# Reading a minibinder's interface with a Chitinophaga thioredoxin-type protein

Target, a thiol-disulfide isomerase or thioredoxin from Chitinophaga, possibly a single domain: MKFFLFIALAVIWPARSPFAQDLQPAKPHRLSVGDTVPDISFFLWPESKPTQLSDFSGQLVILDFWATWCNSCIRMFPKADSLQKQFSGQVQFLLVNSCRPTQDSTPQLQKFFRRWQDTKGQPFPLATATNDTTAFKLFPHIYIPHYVWISADRRVLGITSAEAVTTSNIQKALNGHILQEPIKGDRYDKDY

Starting design, a 63-residue minibinder: MAYIRIRPDQPLTEEELRDLPFRLAKELGAEVLLVDRGTDDYVFFRMRGPDGDEIVIAVRLRR

Modelled complex:
Amino acid sequence: MKFFLFIALAVIWPARSPFAQDLQPAKPHRLSVGDTVPDISFFLWPESKPTQLSDFSGQLVILDFWATWCNSCIRMFPKADSLQKQFSGQVQFLLVNSCRPTQDSTPQLQKFFRRWQDTKGQPFPLATATNDTTAFKLFPHIYIPHYVWISADRRVLGITSAEAVTTSNIQKALNGHILQEPIKGDRYDKDY
Amino acid sequence: MAYIRIRPDQPLTEEELRDLPFRLAKELGAEVLLVDRGTDDYVFFRMRGPDGDEIVIAVRLRR
């Protein structure tokens, strides 16, 4: 464990130096059900507009991790759109494309959204964060689609597969209840 | 990109399916990236090979 070396090095540097080697902030720890989510930033497609989790004030936020090549993810998008409309401003699905594990490039993302618009005759209806690294580190997973249910006060209410995305579970989550669903625990061989 | 198709002789159990991407990654010297649960017929493993190239493994779930 290397923390003793960092502590020793930090003591050597003067406190007023702008280049003093302070311990870097700990990387975000993996979060689980019941944990508070930091006010992390997302960069919304297509403008890469910086948006914080707290900008969805008063809403249940459901993070929906996907990839352009994940057909099972994409098949859920009409249902997510319908549920979001049904709950009229109380629920926000936020699609998250994490750049490293998906290997999705900007051209692949552009191709996906263009094809959606061409096929459906309308722009893509769900808010989408791209080039994500932070949300994936907090909520690592292997199987997609992967859903993280975040209450309006930024508590994790569930970590689920697609089967849990139902009207009943949204109603429970809107009431602040931790979901009765099993926690989706993906196996991890290595850190991301 | 390499694309590999696997047809098991018998349907995989849930435990076997959970472990298979990691077993195959070990044999290939690859890193598991993500798994698309796919359809009732297929699951897709996405991996990064030892040279940095992508590997996609399609595993048939039904006989």

The site includes the target's W69 to S72, R100 to Q103, H141 to I144, and R187. The binder's strand 2 runs along the I142 loop, strands 3 and 4 face W69 and Q103, and helix 1 reaches Y143 and R187.

All structures and binding effects here are computed predictions, not laboratory measurements. Every replacement is in the binder, and each variant is compared with the parent sequence, the best design up to that point.

## The binder's sheet

On strand 4, E54 rests against the target's Q103. Does E54→L strengthen or weaken the modelled complex?

Prediction: It strengthens it, and L54 enters the parent sequence. Leucine only grazes Q103, so contacts do not explain the gain. Shedding a charge that has no salt-bridge partner on the target may help.

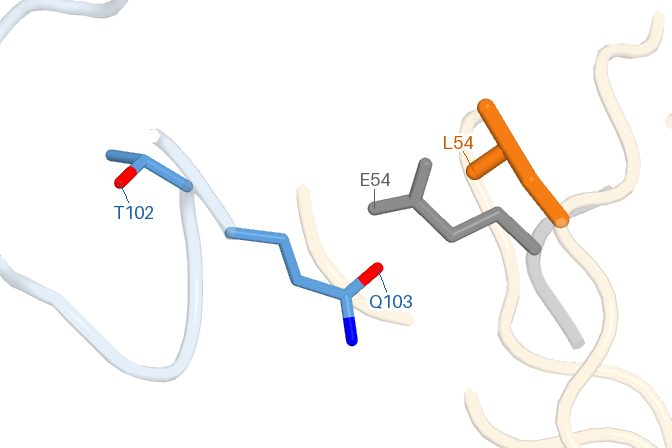
E54→L near T102 and Q103, with the old side chain gray, the new one orange and the target's residues blue. Only one of the repeated predictions is pictured each time, with dashes for its possible hydrogen bonds; the text goes by what most predictions agree on, which may be fewer bonds.

L34, on strand 2, nestles among the target's W69, P101, T102, H141, I142 and I144. What happens to predicted binding with L34→I?

Prediction: It gets much weaker, and no reliable pose emerges. Isoleucine is just as hydrophobic but branches next to the backbone, a shape this pocket may not accommodate.

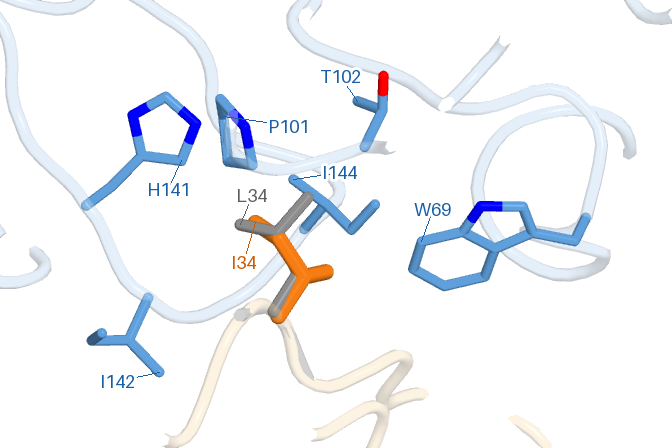
L34→I among the target's W69, P101, T102, H141, I142 and I144.

Further along strand 2, D36 touches the target's C70 and hydrogen-bonds to S72 and the backbone of N71. Does D36→L raise predicted binding?

Prediction: It doesn't; it lowers it. Leucine keeps the C70 contact but cannot make the hydrogen bonds, which probably anchor this end of the strand.

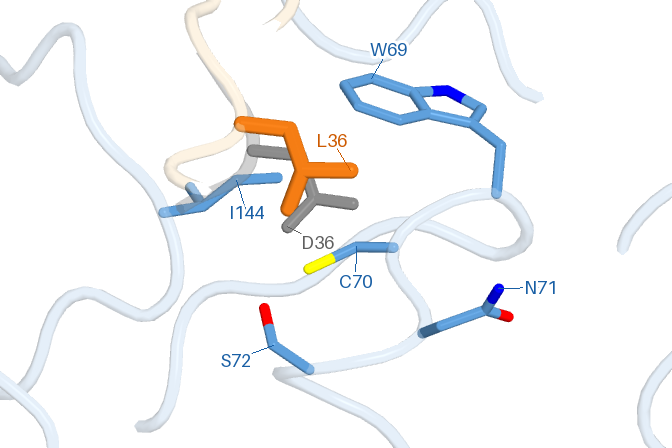
D36→L beside the target's C70, N71 and S72.

R46, on strand 3, lies against the target's W69. How does the R46→D variant compare with the parent sequence?

Prediction: It binds far more weakly, and its placement is uncertain. Arginine's long, positively charged side chain suits an aromatic face, and a short, negative aspartate probably cannot stand in for it.

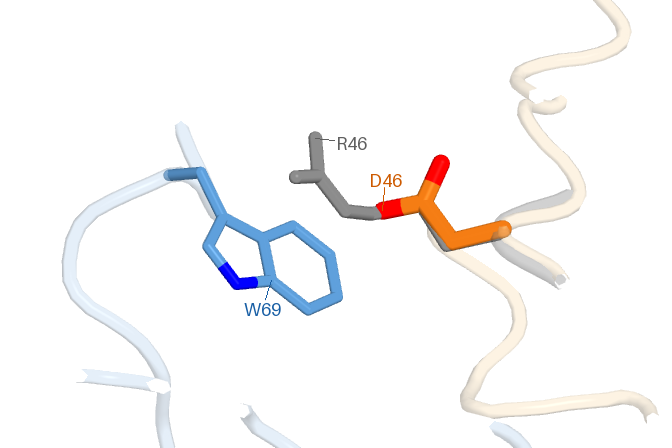
R46→D by the target's W69, with the variant laid onto the earlier design's pose.

F44, also on strand 3, has no lasting contact with the target. Does F44→N cost anything in predicted binding?

Prediction: No, it gains binding, and N44 is carried forward. Asparagine just brushes the target's W69, while the binder's R18 gains a backbone hydrogen bond to the target's Y143. Removing a bulky ring may let the binder settle more closely.

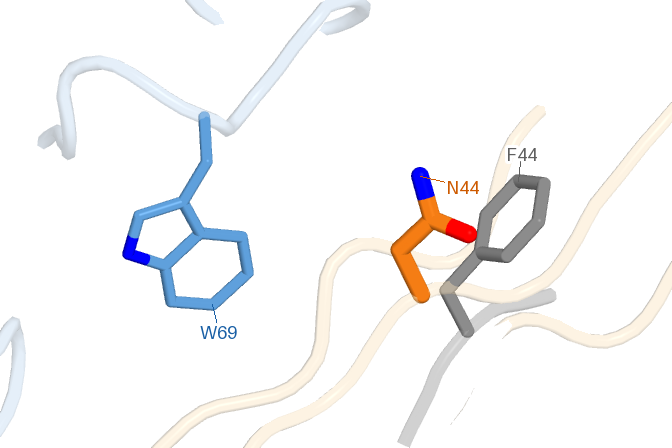
F44→N near the target's W69.

## Helix 1 and the neighbouring strands

R18, in helix 1, now has that backbone hydrogen bond to the target's Y143. Does R18→K strengthen or weaken the modelled complex?

Prediction: It does neither, so the parent sequence stands. Lysine keeps the bond, as expected when the backbone makes it. The binder's F22 also picks up the target's Y188, with no clear benefit.

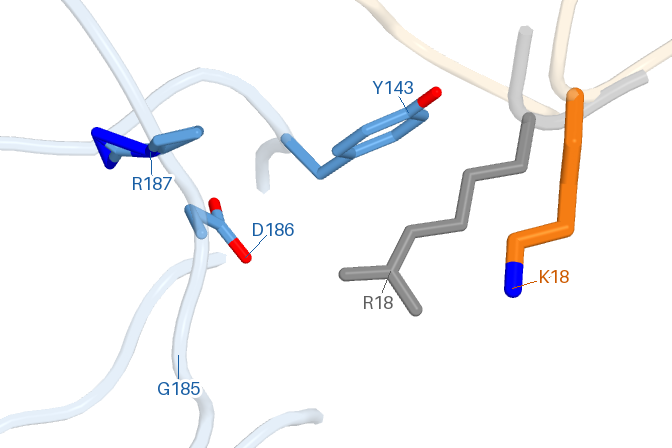
R18→K near the target's Y143, G185, D186 and R187.

A turn along the helix, F22 sits against the target's I142, Y143 and R187. What happens to predicted binding with F22→L?

Prediction: It gets weaker. Leucine holds no persistent contact with the target, suggesting that this surface calls for the reach and flat face of a ring.

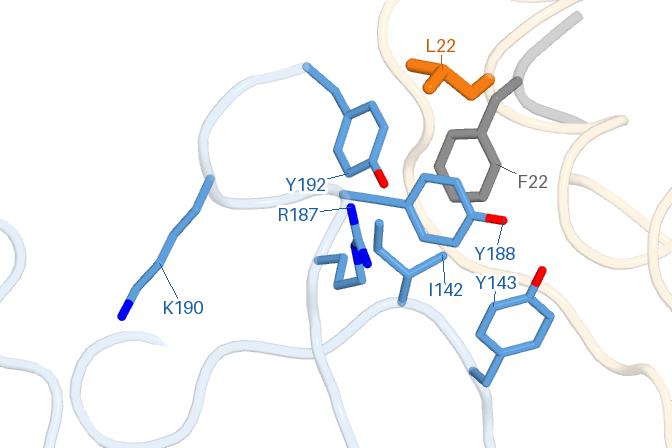
F22→L facing the target's I142, Y143, R187 and Y188.

On strand 2, L33 touches the target's P101, while V35 pairs backbone to backbone with I142 and I144 and leans on I142 and Y143. Does L33→Y + V35→Y raise predicted binding?

Prediction: It doesn't; it lowers it sharply, leaving no dependable pose. The added bulk may obstruct the backbone pairing, though neither replacement can be blamed alone.

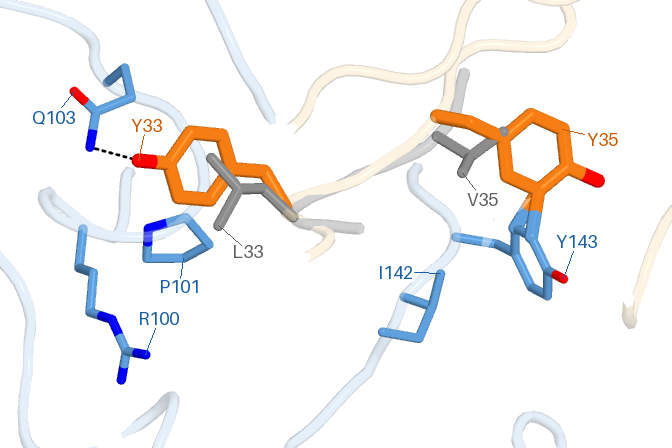
L33→Y + V35→Y near the target's P101, Q103, I142 and Y143.

R18 still bonds to the target's Y143 through its backbone, and V43, on strand 3, makes no regular target contact. How does the R18→D + V43→L variant compare with the parent sequence?

Prediction: It binds more tightly, and both replacements are kept. The backbone of D18 bonds to the target's R187 instead, L43 stays clear of the target, and the binder's F22 loses the target's I142. A negative charge may suit the neighbourhood of R187, or leucine may improve the binder's own packing; the effects cannot be separated.

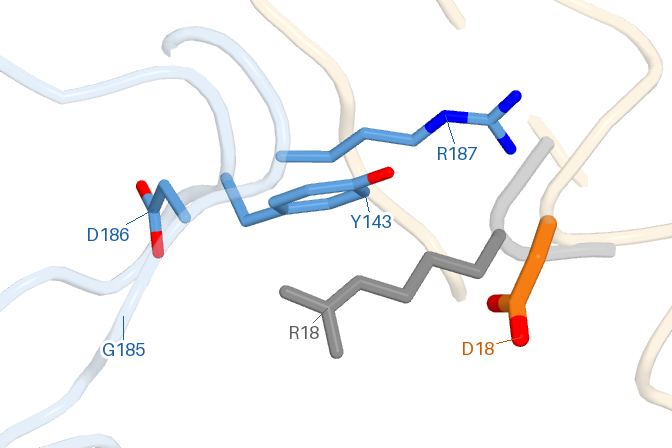
R18→D near the target's Y143, G185, D186 and R187.

## Around the target's W69 and R187

N44, on strand 3, only skims the target's W69 and N71. Does N44→D cost anything in predicted binding?

Prediction: No, binding holds about level, and N44 stays. Aspartate makes the same faint contacts, so small size or polarity seems to matter more here than charge.

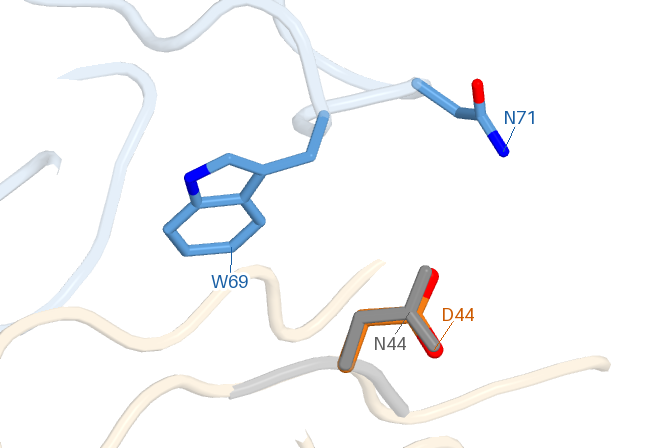
N44→D near the target's W69 and N71.

Next to it on the sheet, R46 still lies on the target's W69. Does R46→W strengthen or weaken the modelled complex?

Prediction: It weakens it greatly. Tryptophan keeps the W69 contact, and the binder gains contacts with the target's I142 (through F22 and V32) and Q103 (through L33). However, the binder's L34 loses the target's H141, and D36 loses its hydrogen bonds to N71 and S72. The rigid ring probably disturbs the seating of strand 2. Together with the aspartate result, this suggests that arginine's length, flexibility and charge suit the position.

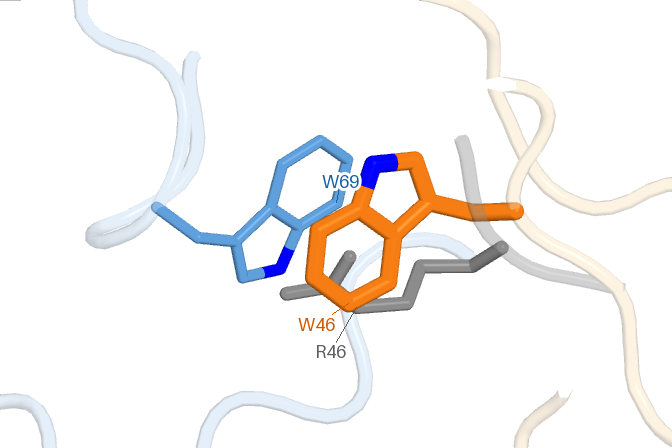
R46→W against the target's W69.

In helix 1, F22 now rests only on the target's R187. What happens to predicted binding with F22→D?

Prediction: It gets weaker. The pose shifts, D22 forms a salt bridge with R187, and the binder's R37 meets the target's Y143, but the binder's D19 loses its own bridge to R187. One bridge is apparently traded for another, while the ring is lost, as it is with leucine.

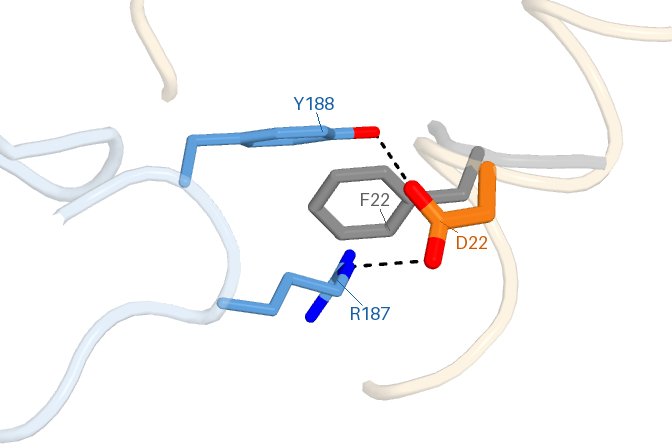
F22→D near the target's R187 and Y188, with the old binder laid onto the new pose.

## Strand 2 and its surroundings

V35 pairs with the target's I142 and I144 and touches Y143. On strand 3, Y42 contacts the target's N71 and hydrogen-bonds to the backbone of S72. Does V35→I + Y42→F raise predicted binding?

Prediction: It doesn't; binding is essentially flat, and the pair is not adopted. I35 keeps valine's contacts, F42 keeps N71 but lacks the hydroxyl to bond with S72, and the binder's R37 gains the target's Y143. Both replacements may be mild, or their effects may cancel.

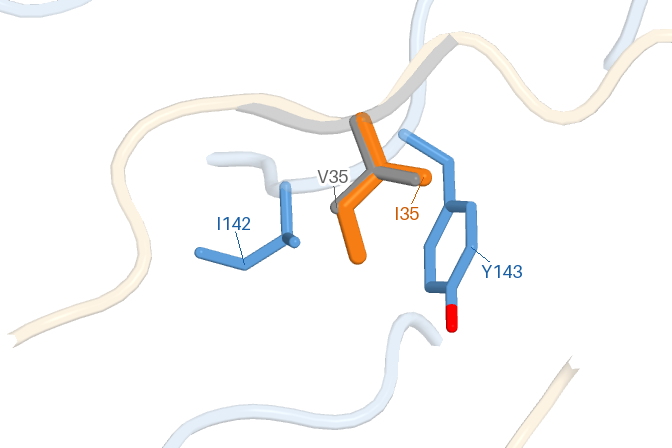
V35→I beside the target's I142 and Y143.

L34 still fills the pocket lined by the target's W69, P101, T102, H141, I142 and I144. How does the L34→Y variant compare with the parent sequence?

Prediction: It binds about as well, so leucine remains. Tyrosine keeps those contacts, reaches the target's F136 and hydrogen-bonds to H141. Elsewhere, the binder's E31 forms a salt bridge with the target's R100, L33 meets Q103 and R37 meets Y143, all without a clear gain. The pocket seems to have room for a larger side chain that, like leucine, branches away from the backbone.

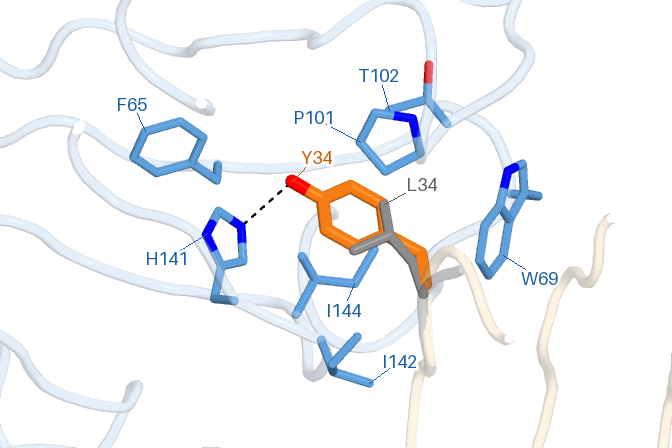
L34→Y among the target's F65, W69, P101, T102, H141, I142 and I144.

With leucine in that same pocket, does L34→K cost anything in predicted binding?

Prediction: Yes, a great deal is lost, and the binder finds no trustworthy pose. Burying a charge among largely nonpolar residues is the likely penalty.

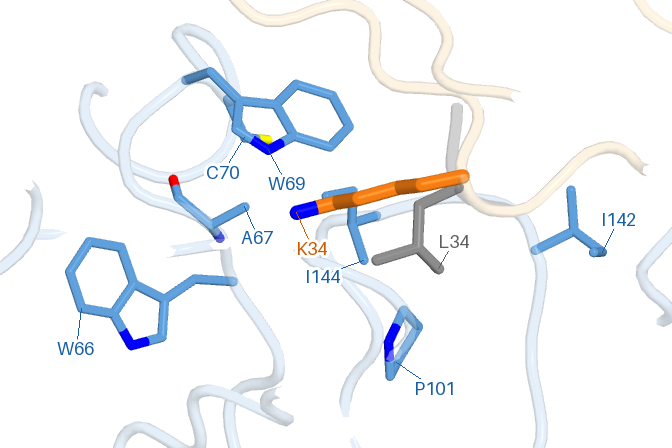
L34→K near the target's W69, P101, I142 and I144, with the variant laid onto the earlier design's pose.

## What this target wants

The best design carries R18→D + V43→L + F44→N + E54→L. It is predicted to bind far better than the starting design, with a confidently modelled interface.

Its sequence: MAYIRIRPDQPLTEEELDDLPFRLAKELGAEVLLVDRGTDDYLNFRMRGPDGDLIVIAVRLRR

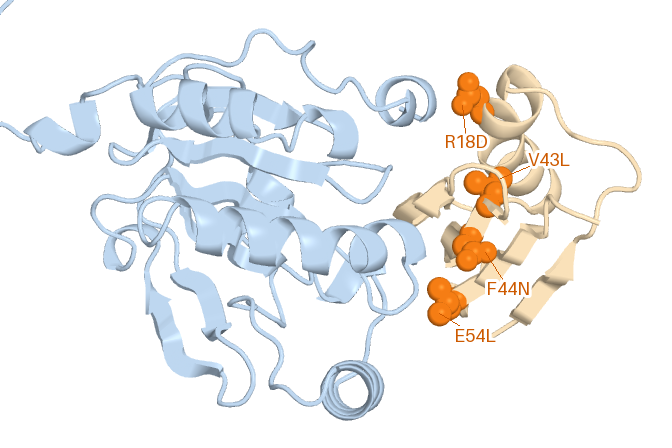
The whole final complex, with the target pale blue, the binder pale orange and the side chains that differ from the start as orange spheres.

The predictions favor an interface built on the binder's strand 2. Position 34 needs an uncharged side chain that fits the target's W69 pocket: leucine or tyrosine, but not isoleucine or lysine. Position 35 pairs with the target's I142 and I144 and suits valine, or apparently isoleucine, while tyrosines at both 33 and 35 are best avoided. Position 36 favors aspartate, bonded to the target's N71 and S72, over leucine.

Around that strand, the predictions favor the binder's R46 on the target's W69, and its F22 and D19 at the target's R187. Aspartate or tryptophan at 46, and leucine or aspartate at 22, all lower predicted binding. At the binder's margins, they favor a small polar residue at 44, leucine over glutamate at 54, and D18 with L43 as a pair. Added contacts are no guarantee of a predicted gain, least of all when they displace existing ones.